Design review of a minibinder against a bacterial DUF533 domain-containing protein

The binder covers a surface of helices and an adjoining loop, where aromatic side chains lie among acidic residues and arginines. This surface belongs to a bacterial DUF533 domain-containing protein, and the sequence used may represent just one domain of it. The binder is an 88-residue helical minibinder.

Target sequence: MAIRLDSIAPSLAASYWGAPTSRRERATRLACELAVRGTGLAGPEVTAALEALRTSTPDRPSLRSDMERLAARLDDEYFRLDNPGREDMRQAALQTFSKARAASALTFALSSDDSQLHEAIYEAVIAMDDPSTVIQSLETALGPGD

Starting binder sequence: GMSEEEKVKEIEETLEYRLGENPKIAYIQKSGDFGKKYLKMLFDFIKELGLSEELFEKMKKKLIELFKEKFPEFAEKYDVEEIVKELE

Predicted starting complex, target first:
């Protein structure tokens, strides 16, 4: 089955499909944690969203909605900052894009539809400056051995 | 200030930069909403320079051609020409 993750990490995608749901969930939580830490995405809503991945909570739909709005706001900010001819804003735009990807990863991860977990992983990998290290960590999380 | 020749050069250099080596290429290609917004950003840049109608049409066509060339999976799923027409 072709998914967006195949386009950037085909070995990781294969490991994902070979793993049971519990390992997919573990890898997704790790992906979100790495993306949030690596991008510097912060705030009480982000902290709450990460905790909601670890524990069952009635707040998941509300937190997903919060993360969706945050991702949309960060994407809008990215397009405002990413202005051709403004090299002084280029780094800030890229940082904002990366934060938007981390928020989007959380949005997919908080979905009640566990078929969305590979989308969360895709967004998280895109968020990171060093995708190879993150991909390797996620392959380990998907594998047997815990 | 810029002459029409300088505006065209600015557009060509910007398109080469944004559509050449771009770390966001994979994401643009794989996200329809984000890709449409990226196309809009480039279109608005061209429009805001205030070219003559003839040169504007030429630069608009160049944007469409390069965008379709760079993002073939996007272009297979979305009509790039129609999106640009709707932005006008």
């Amino acid at each position: 089955m072709a998914i967006r993750l195949d386009s950037i990490a085909p070995s990781l995608a294969a490991s994902y499909w070979g793993a049971p749901t519990s390992r997919r969930e573990r890898a997704t939580r790790l992906a979100c944690e790495l993306a949030v830490r690596g991008t510097g995405l912060a705030g009480p809503e982000v902290t709450a969203a990460l905790e909601a991945l670890r524990t069952s909570t009635p707040d998941r739909p509300s937190l997903r909605s919060d993360m969706e709005r945050l991702a949309a706001r960060l994407d809008d900010e990215y397009f405002r900052l990413d202005n051709p001819g403004r090299e002084d804003m280029r780094q800030a735009a890229l940082q904002t894009f990366s934060k938007a990807r981390a928020a989007s990863a959380l949005t997919f991860a908080l979905s009640s539809d566990d078929s969305q977990l590979h989308e969360a992983i895709y967004e998280a990998v895109i968020a990171m400056d060093d995708p190879s290290t993150v991909i390797q960590s996620l392959e380990t999380a998907l594998g047997p051995g815990d | 200030g810029m002459s029409e020749e300088e505006k065209v050069k600015e557009i060509e250099e910007t398109l080469e930069y944004r559509l050449g080596e771009n770390p966001k290429i994979a994401y643009i290609q794989k996200s329809g909403d984000f890709g449409k917004k990226y196309l809009k950003m480039l279109f608005d840049f061209i429009k805001e320079l205030g070219l003559s109608e003839e040169l504007f049409e030429k630069m608009k066509k160049k944007l469409i051609e390069l965008f379709k060339e760079k993002f073939p999976e996007f272009a297979e799923k979305y009509d790039v020409e129609e999106i640009v027409k709707e932005l006008e």

All structures and binding effects described here are computed predictions, and none has been measured. Every mutation is in the binder, and each mutant is compared with the parent sequence, meaning the best design up to that point.

1. The first mutation is tyrosine 27 to methionine, in helix 2. The tyrosine lies against the target's Phe97, Arg101, Tyr122, Glu123 and Ile126, with hydrogen bonds to Arg101 and Glu123. The change is predicted to destabilize the complex. The mutant cannot be placed reliably on the target, but a flexible thioether is plausibly a poor substitute for a flat ring.

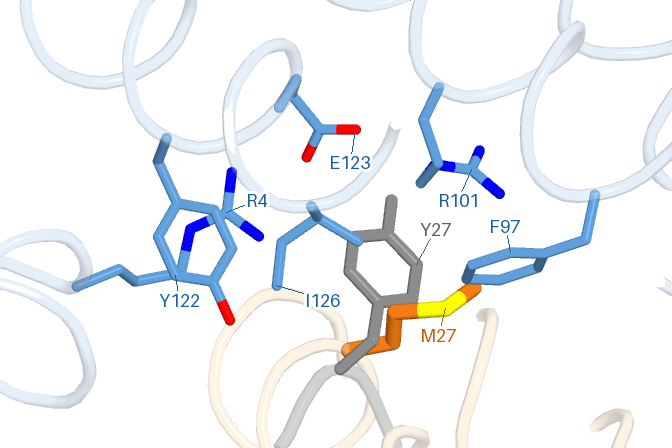
Tyrosine 27 to methionine, overlaid on the parent pose, with the old side chain gray, the new one orange and target residues including Phe97, Arg101 and Glu123 blue. The close-ups each come from a single predicted structure, whose polar contacts are dashed; some don't hold up in repeat predictions, and the text doesn't count them.

2. Phenylalanine 34 to isoleucine alters a helix 3 residue that nestles among the target's Asp75, Tyr78, Phe79 and Phe97. Strong destabilization is predicted, and no dependable binding mode emerges. Isoleucine is hydrophobic too, but its shorter, branched shape probably cannot fill this aromatic site.

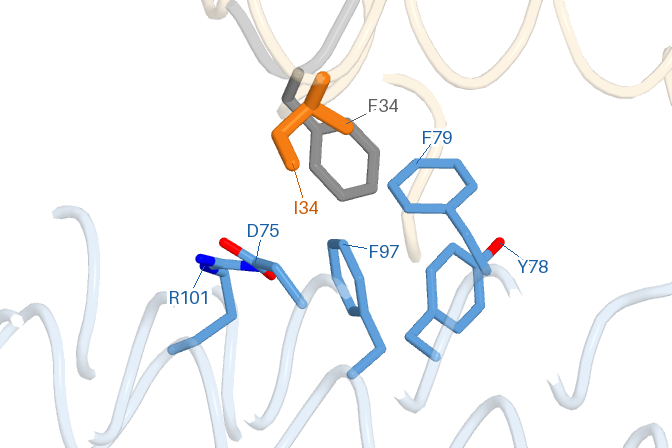
Phenylalanine 34 to isoleucine, beside target Tyr78, Phe79 and Phe97.

3. This mutant combines phenylalanine 34 to arginine with phenylalanine 45 to valine, both in helix 3. The former ring meets the target's aromatic cluster, and the latter rests on target Pro84. Together they are predicted to destabilize the complex severely, leaving the binder's position uncertain. Burying a charge and shrinking a hydrophobic contact could each contribute.

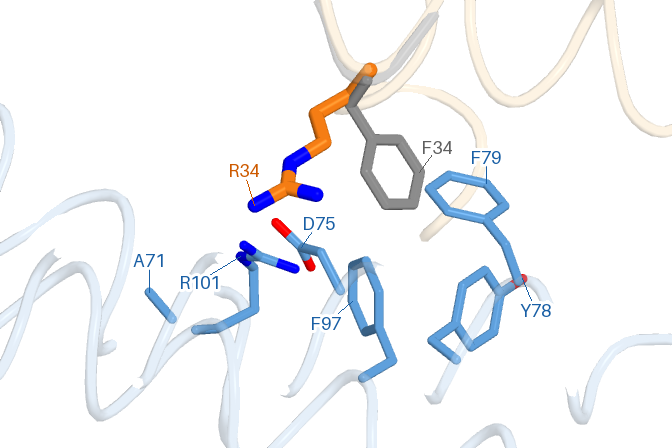
Phenylalanine 34 to arginine, overlaid on the parent pose near target Asp75, Phe79 and Phe97.

4. Arginine 18 to serine is paired with tyrosine 27 to glutamate. From helix 1, Arg18 forms a salt bridge with target Asp82 and a hydrogen bond to the backbone of target Asn83, while Tyr27 bonds to target Arg101 and Glu123. The pair is predicted to destabilize the complex. No trustworthy pose results; the missing salt bridge, the missing ring or repulsion from target Glu123 might be responsible.

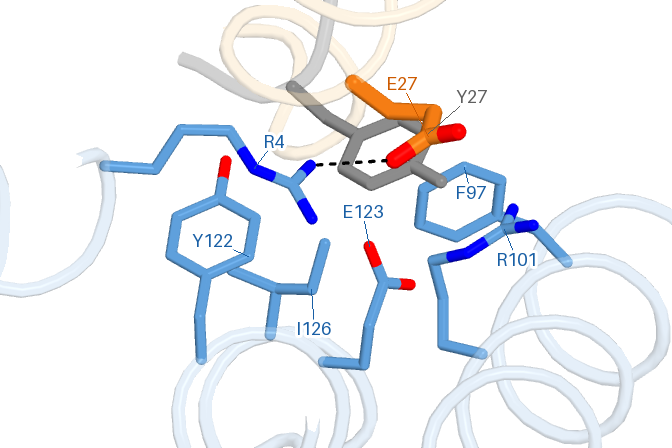
Tyrosine 27 to glutamate, with target Phe97, Arg101 and Glu123.

5. Tyrosine 38 to methionine replaces a helix 3 ring that leans on target Phe79. Predicted stability is essentially unchanged, so the parent sequence stays. Methionine touches the same residue, suggesting that this contact does not require an aromatic side chain.

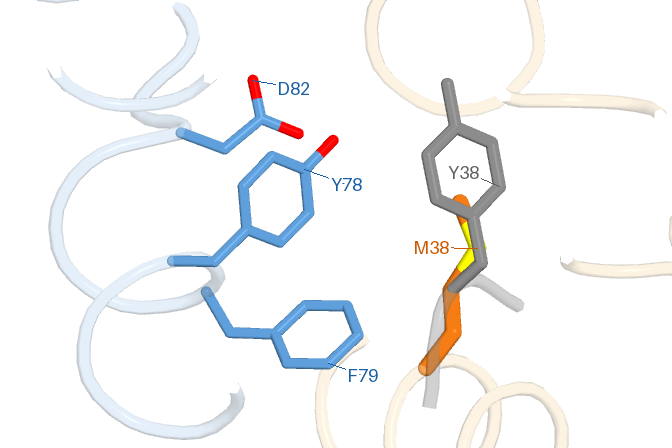
Tyrosine 38 to methionine, near target Tyr78, Phe79 and Asp82.

6. Tyrosine 27 to leucine puts an aliphatic group where the ring meets the target's Phe97, Arg101 and their neighbors. The complex is predicted to be greatly destabilized, and its arrangement is unclear. As with methionine, hydrophobicity alone seems insufficient here.

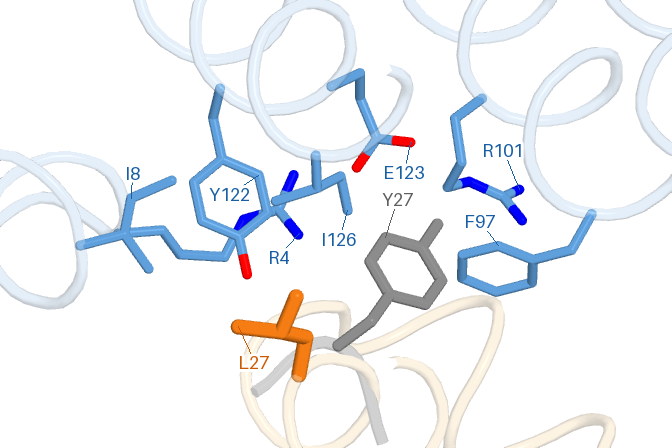
Tyrosine 27 to leucine, among target Phe97, Arg101, Tyr122 and Ile126.

7. Lysine 37 to histidine changes a helix 3 residue that makes a salt bridge with target Asp76 and lies along target Phe79. This mutation is predicted to destabilize the complex. Histidine keeps the Phe79 contact but loses the salt bridge, probably because it is shorter and mostly uncharged.

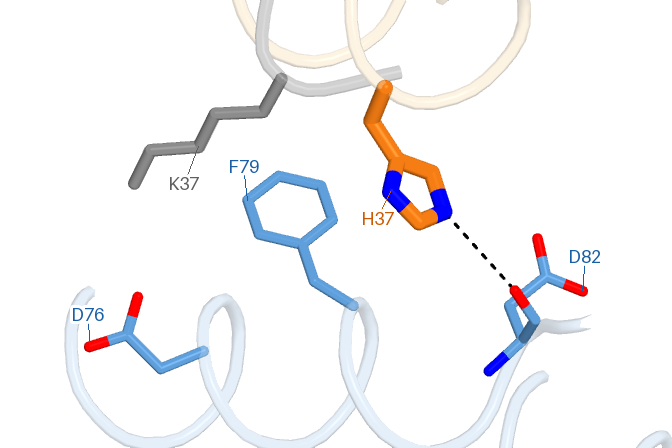
Lysine 37 to histidine, with target Asp76, Phe79 and Asp82.

8. Phenylalanine 34 to serine exchanges the ring beside target Tyr78, Phe79 and Phe97 for a small polar group. The prediction is a large destabilization, with no reliable placement of the binder. Serine presumably leaves the space between the target's rings unfilled.

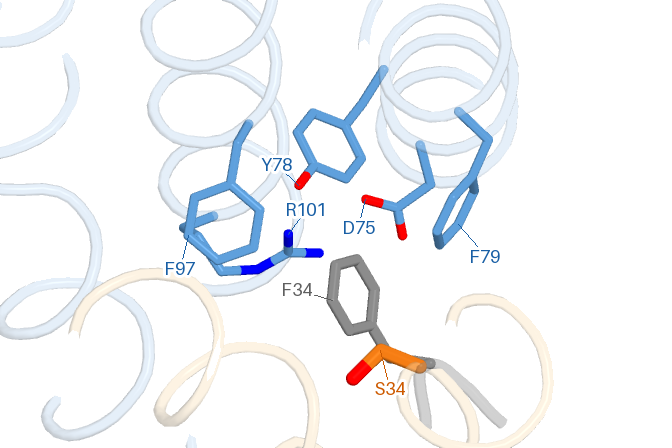
Phenylalanine 34 to serine, overlaid on the parent pose beside target Tyr78, Phe79 and Phe97.

9. Lysine 37 to arginine changes the side chain that reaches target Asp76 and Phe79. It is predicted to stabilize the complex, and the mutant becomes the parent sequence. Arg37 keeps both contacts, adds a salt bridge to target Asp75 and donates a hydrogen bond to the backbone of target Ala72. Its broad guanidinium group likely suits adjacent acids better than lysine's single amine does.

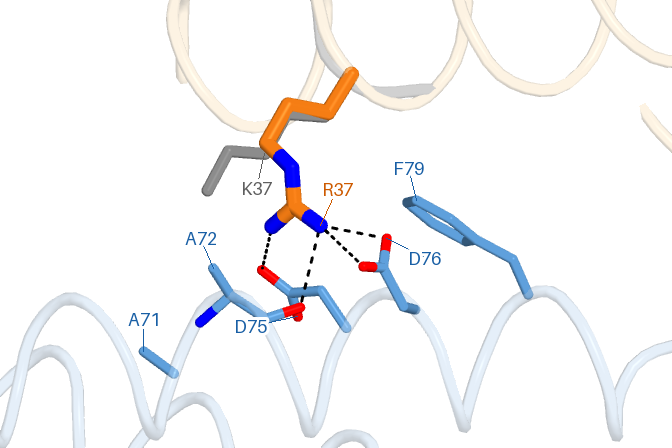
Lysine 37 to arginine, with the old binder overlaid on the new pose near target Ala72, Asp75 and Asp76.

10. Glutamate 10 to phenylalanine and threonine 14 to valine come together in helix 1. Glu10 has no persistent target contact, and Thr14 only grazes target Pro84 in the parent sequence. The pair is predicted to stabilize the complex, and both are carried forward. Phe10 also lacks a steady partner and Val14 still just brushes Pro84, although binder Asn22 gains a hydrogen bond to target Tyr78. The contacts at the mutated positions do not explain the gain, and neither mutation can be credited alone.

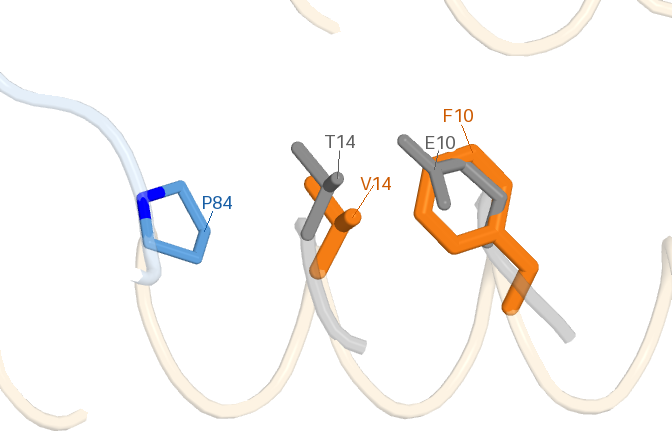
Threonine 14 to valine and glutamate 10 to phenylalanine, with target Pro84.

11. Tyrosine 27 to histidine replaces the ring that hydrogen-bonds to target Arg101 and Glu123. The predicted effect is neutral, and the parent sequence keeps tyrosine. The binder shifts, with His27 touching target Phe97 and Arg101 but making neither hydrogen bond. Set beside methionine and leucine, this suggests that a flat aromatic ring matters more than those bonds.

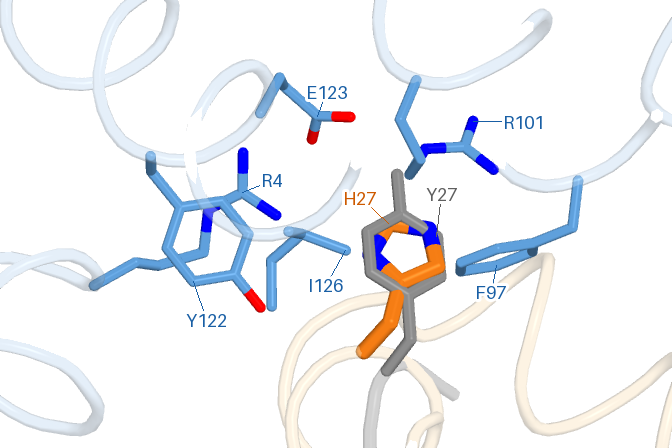
Tyrosine 27 to histidine, beside target Phe97, Arg101 and Glu123.

12. Proline 23 to methionine accompanies tyrosine 38 to leucine. Pro23, in the loop before helix 2, hardly reaches target Leu94, while Tyr38 rests on target Phe79. This mutant is predicted to destabilize the complex sharply. In an altered pose, Met23 meets the target's Ile8, Ile126 and Pro131, and Leu38 nearly loses Phe79. A less rigid loop or poorer packing at position 38 could be the cause.

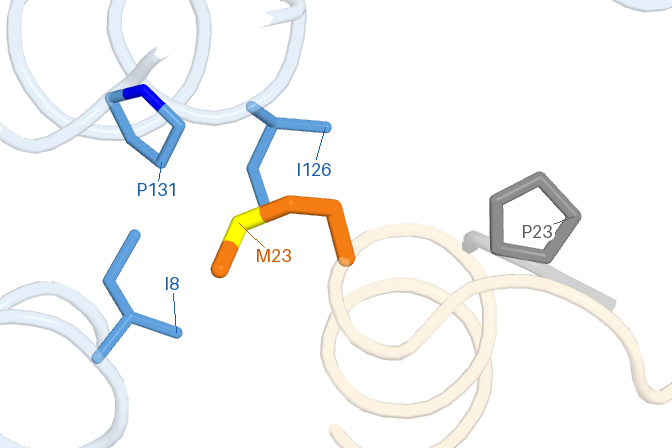
Proline 23 to methionine, with the old binder overlaid on the new pose near target Ile8, Ile126 and Pro131.

13. Phenylalanine 34 to tyrosine adds a hydroxyl to the ring contacting target Asp75, Tyr78, Phe79 and Phe97. The complex is predicted to be about as stable as before, and the mutation is not kept. Tyr34 retains these contacts except Tyr78, supporting the inference that the site needs an aromatic ring.

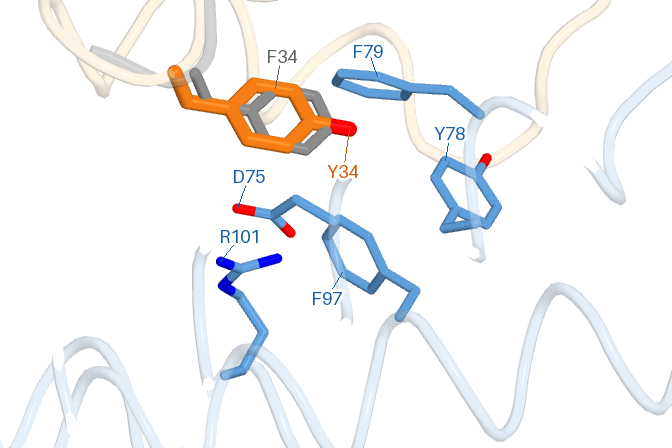
Phenylalanine 34 to tyrosine, among target Asp75, Tyr78, Phe79 and Phe97.

14. Arginine 37 to tyrosine replaces the residue that bridges target Asp75 and Asp76 and touches target Ala72 and Phe79. A large destabilization is predicted, and the binder finds no convincing pose. Together with the histidine result, this points to a need for a long, positively charged side chain.

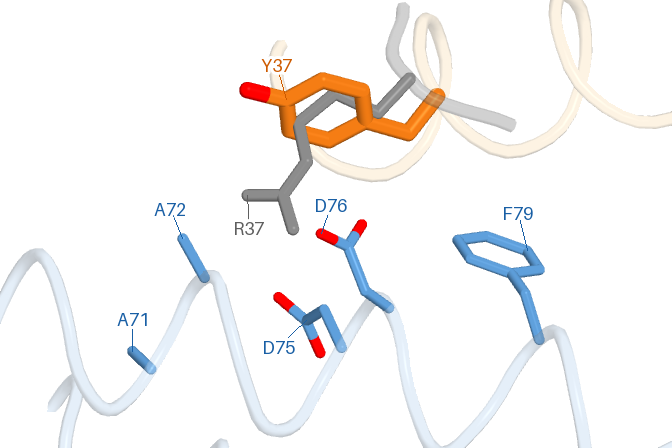
Arginine 37 to tyrosine, near target Asp75, Asp76 and Phe79.

15. Asparagine 22 to aspartate changes a loop residue that hydrogen-bonds to target Tyr78. The mutation is predicted to stabilize the complex and joins the parent sequence. Asp22 trades that bond for a salt bridge with target Arg90. Its negative charge may also ease repulsion between that arginine and binder Arg18, which now lie close together.

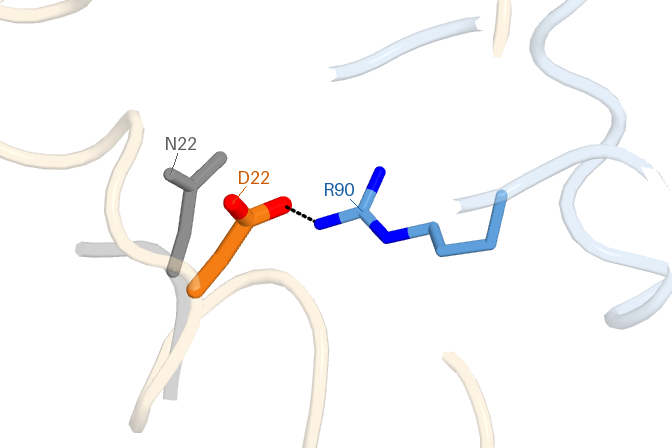
Asparagine 22 to aspartate, with the old binder overlaid on the new pose beside target Arg90.

16. Methionine 41 to tyrosine alters a helix 3 side chain that spans the target's Phe79, Asp82 and Pro84. Destabilization is predicted. Tyr41 contacts target Phe79 and Arg80 and bonds to the Phe79 backbone, but leaves Asp82 and Pro84, while binder Phe10 and Phe45 lose target Gly85. The rigid ring probably fits the target loop less well than methionine does.

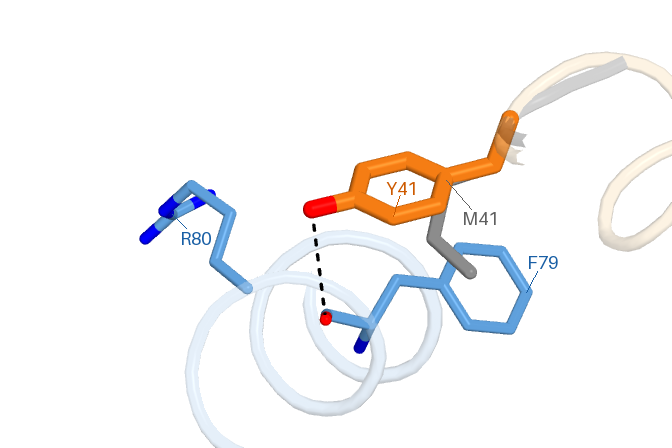
Methionine 41 to tyrosine, with the old binder overlaid on the new pose near target Phe79 and Arg80.

17. Arginine 18 to histidine replaces a residue that pairs with target Asp82 but also sits near the like charge of target Arg90. It is predicted to destabilize the complex substantially. His18 rests on target Pro84 and makes no salt bridge, which suggests that the attraction to Asp82 outweighs the nearby repulsion.

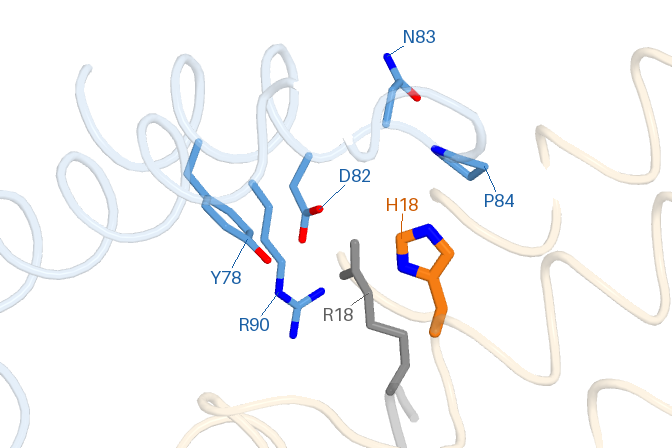
Arginine 18 to histidine, with target Asp82, Pro84 and Arg90.

18. Methionine 41 to phenylalanine places a nonpolar ring at the position touching target Phe79, Asp82 and Pro84. The complex is predicted to be strongly destabilized. Like tyrosine, Phe41 contacts target Phe79 and Arg80 and leaves the loop. It also lacks tyrosine's hydrogen bond, and binder Arg18 loses its salt bridge to target Asp82, which may explain the larger penalty.

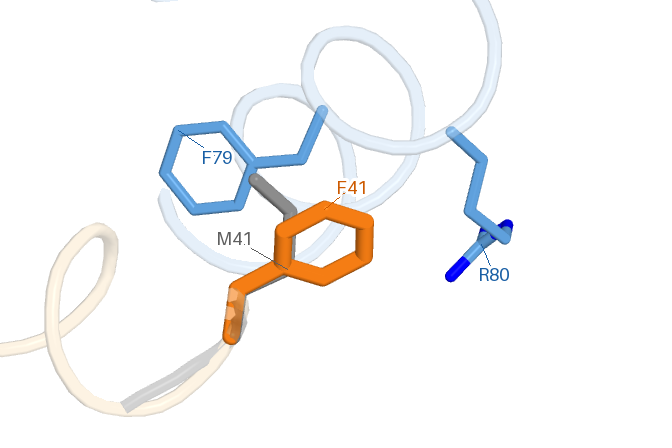
Methionine 41 to phenylalanine, with the old binder overlaid on the new pose near target Phe79 and Arg80.

The best design is mutant 15, which carries glutamate 10 to phenylalanine, threonine 14 to valine, asparagine 22 to aspartate and lysine 37 to arginine. Its interface is modelled with confidence, and its complex is predicted to be far more stable than the starting one.

Final binder sequence: GMSEEEKVKFIEEVLEYRLGEDPKIAYIQKSGDFGKRYLKMLFDFIKELGLSEELFEKMKKKLIELFKEKFPEFAEKYDVEEIVKELE

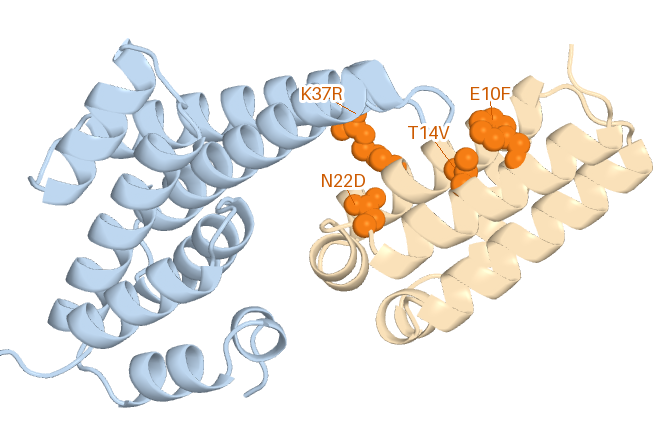
The final complex, with the target pale blue, the binder pale orange and side chains that differ from the start as orange spheres.

The predictions favor aromatic rings at binder positions 27 and 34, both against target Phe97. Tyrosine or histidine serves at 27, and phenylalanine or tyrosine at 34. Around these rings they favor complementary charges: Arg37 facing target Asp76 (its bridge to target Asp75 is absent from the final model), Arg18 facing target Asp82, and Asp22 facing target Arg90.

Near the target's Pro84 and Gly85, the favored surface is hydrophobic, with a flexible methionine at 41 alongside binder Phe10, Val14, Leu42 and Phe45, whose individual contributions are untested. Position 38 accepts tyrosine or methionine against target Phe79. The predictions argue against nonaromatic residues at 27 or 34, loss of the positive charge at 18 or 37, aromatic rings at 41, and the combination of methionine at 23 with leucine at 38.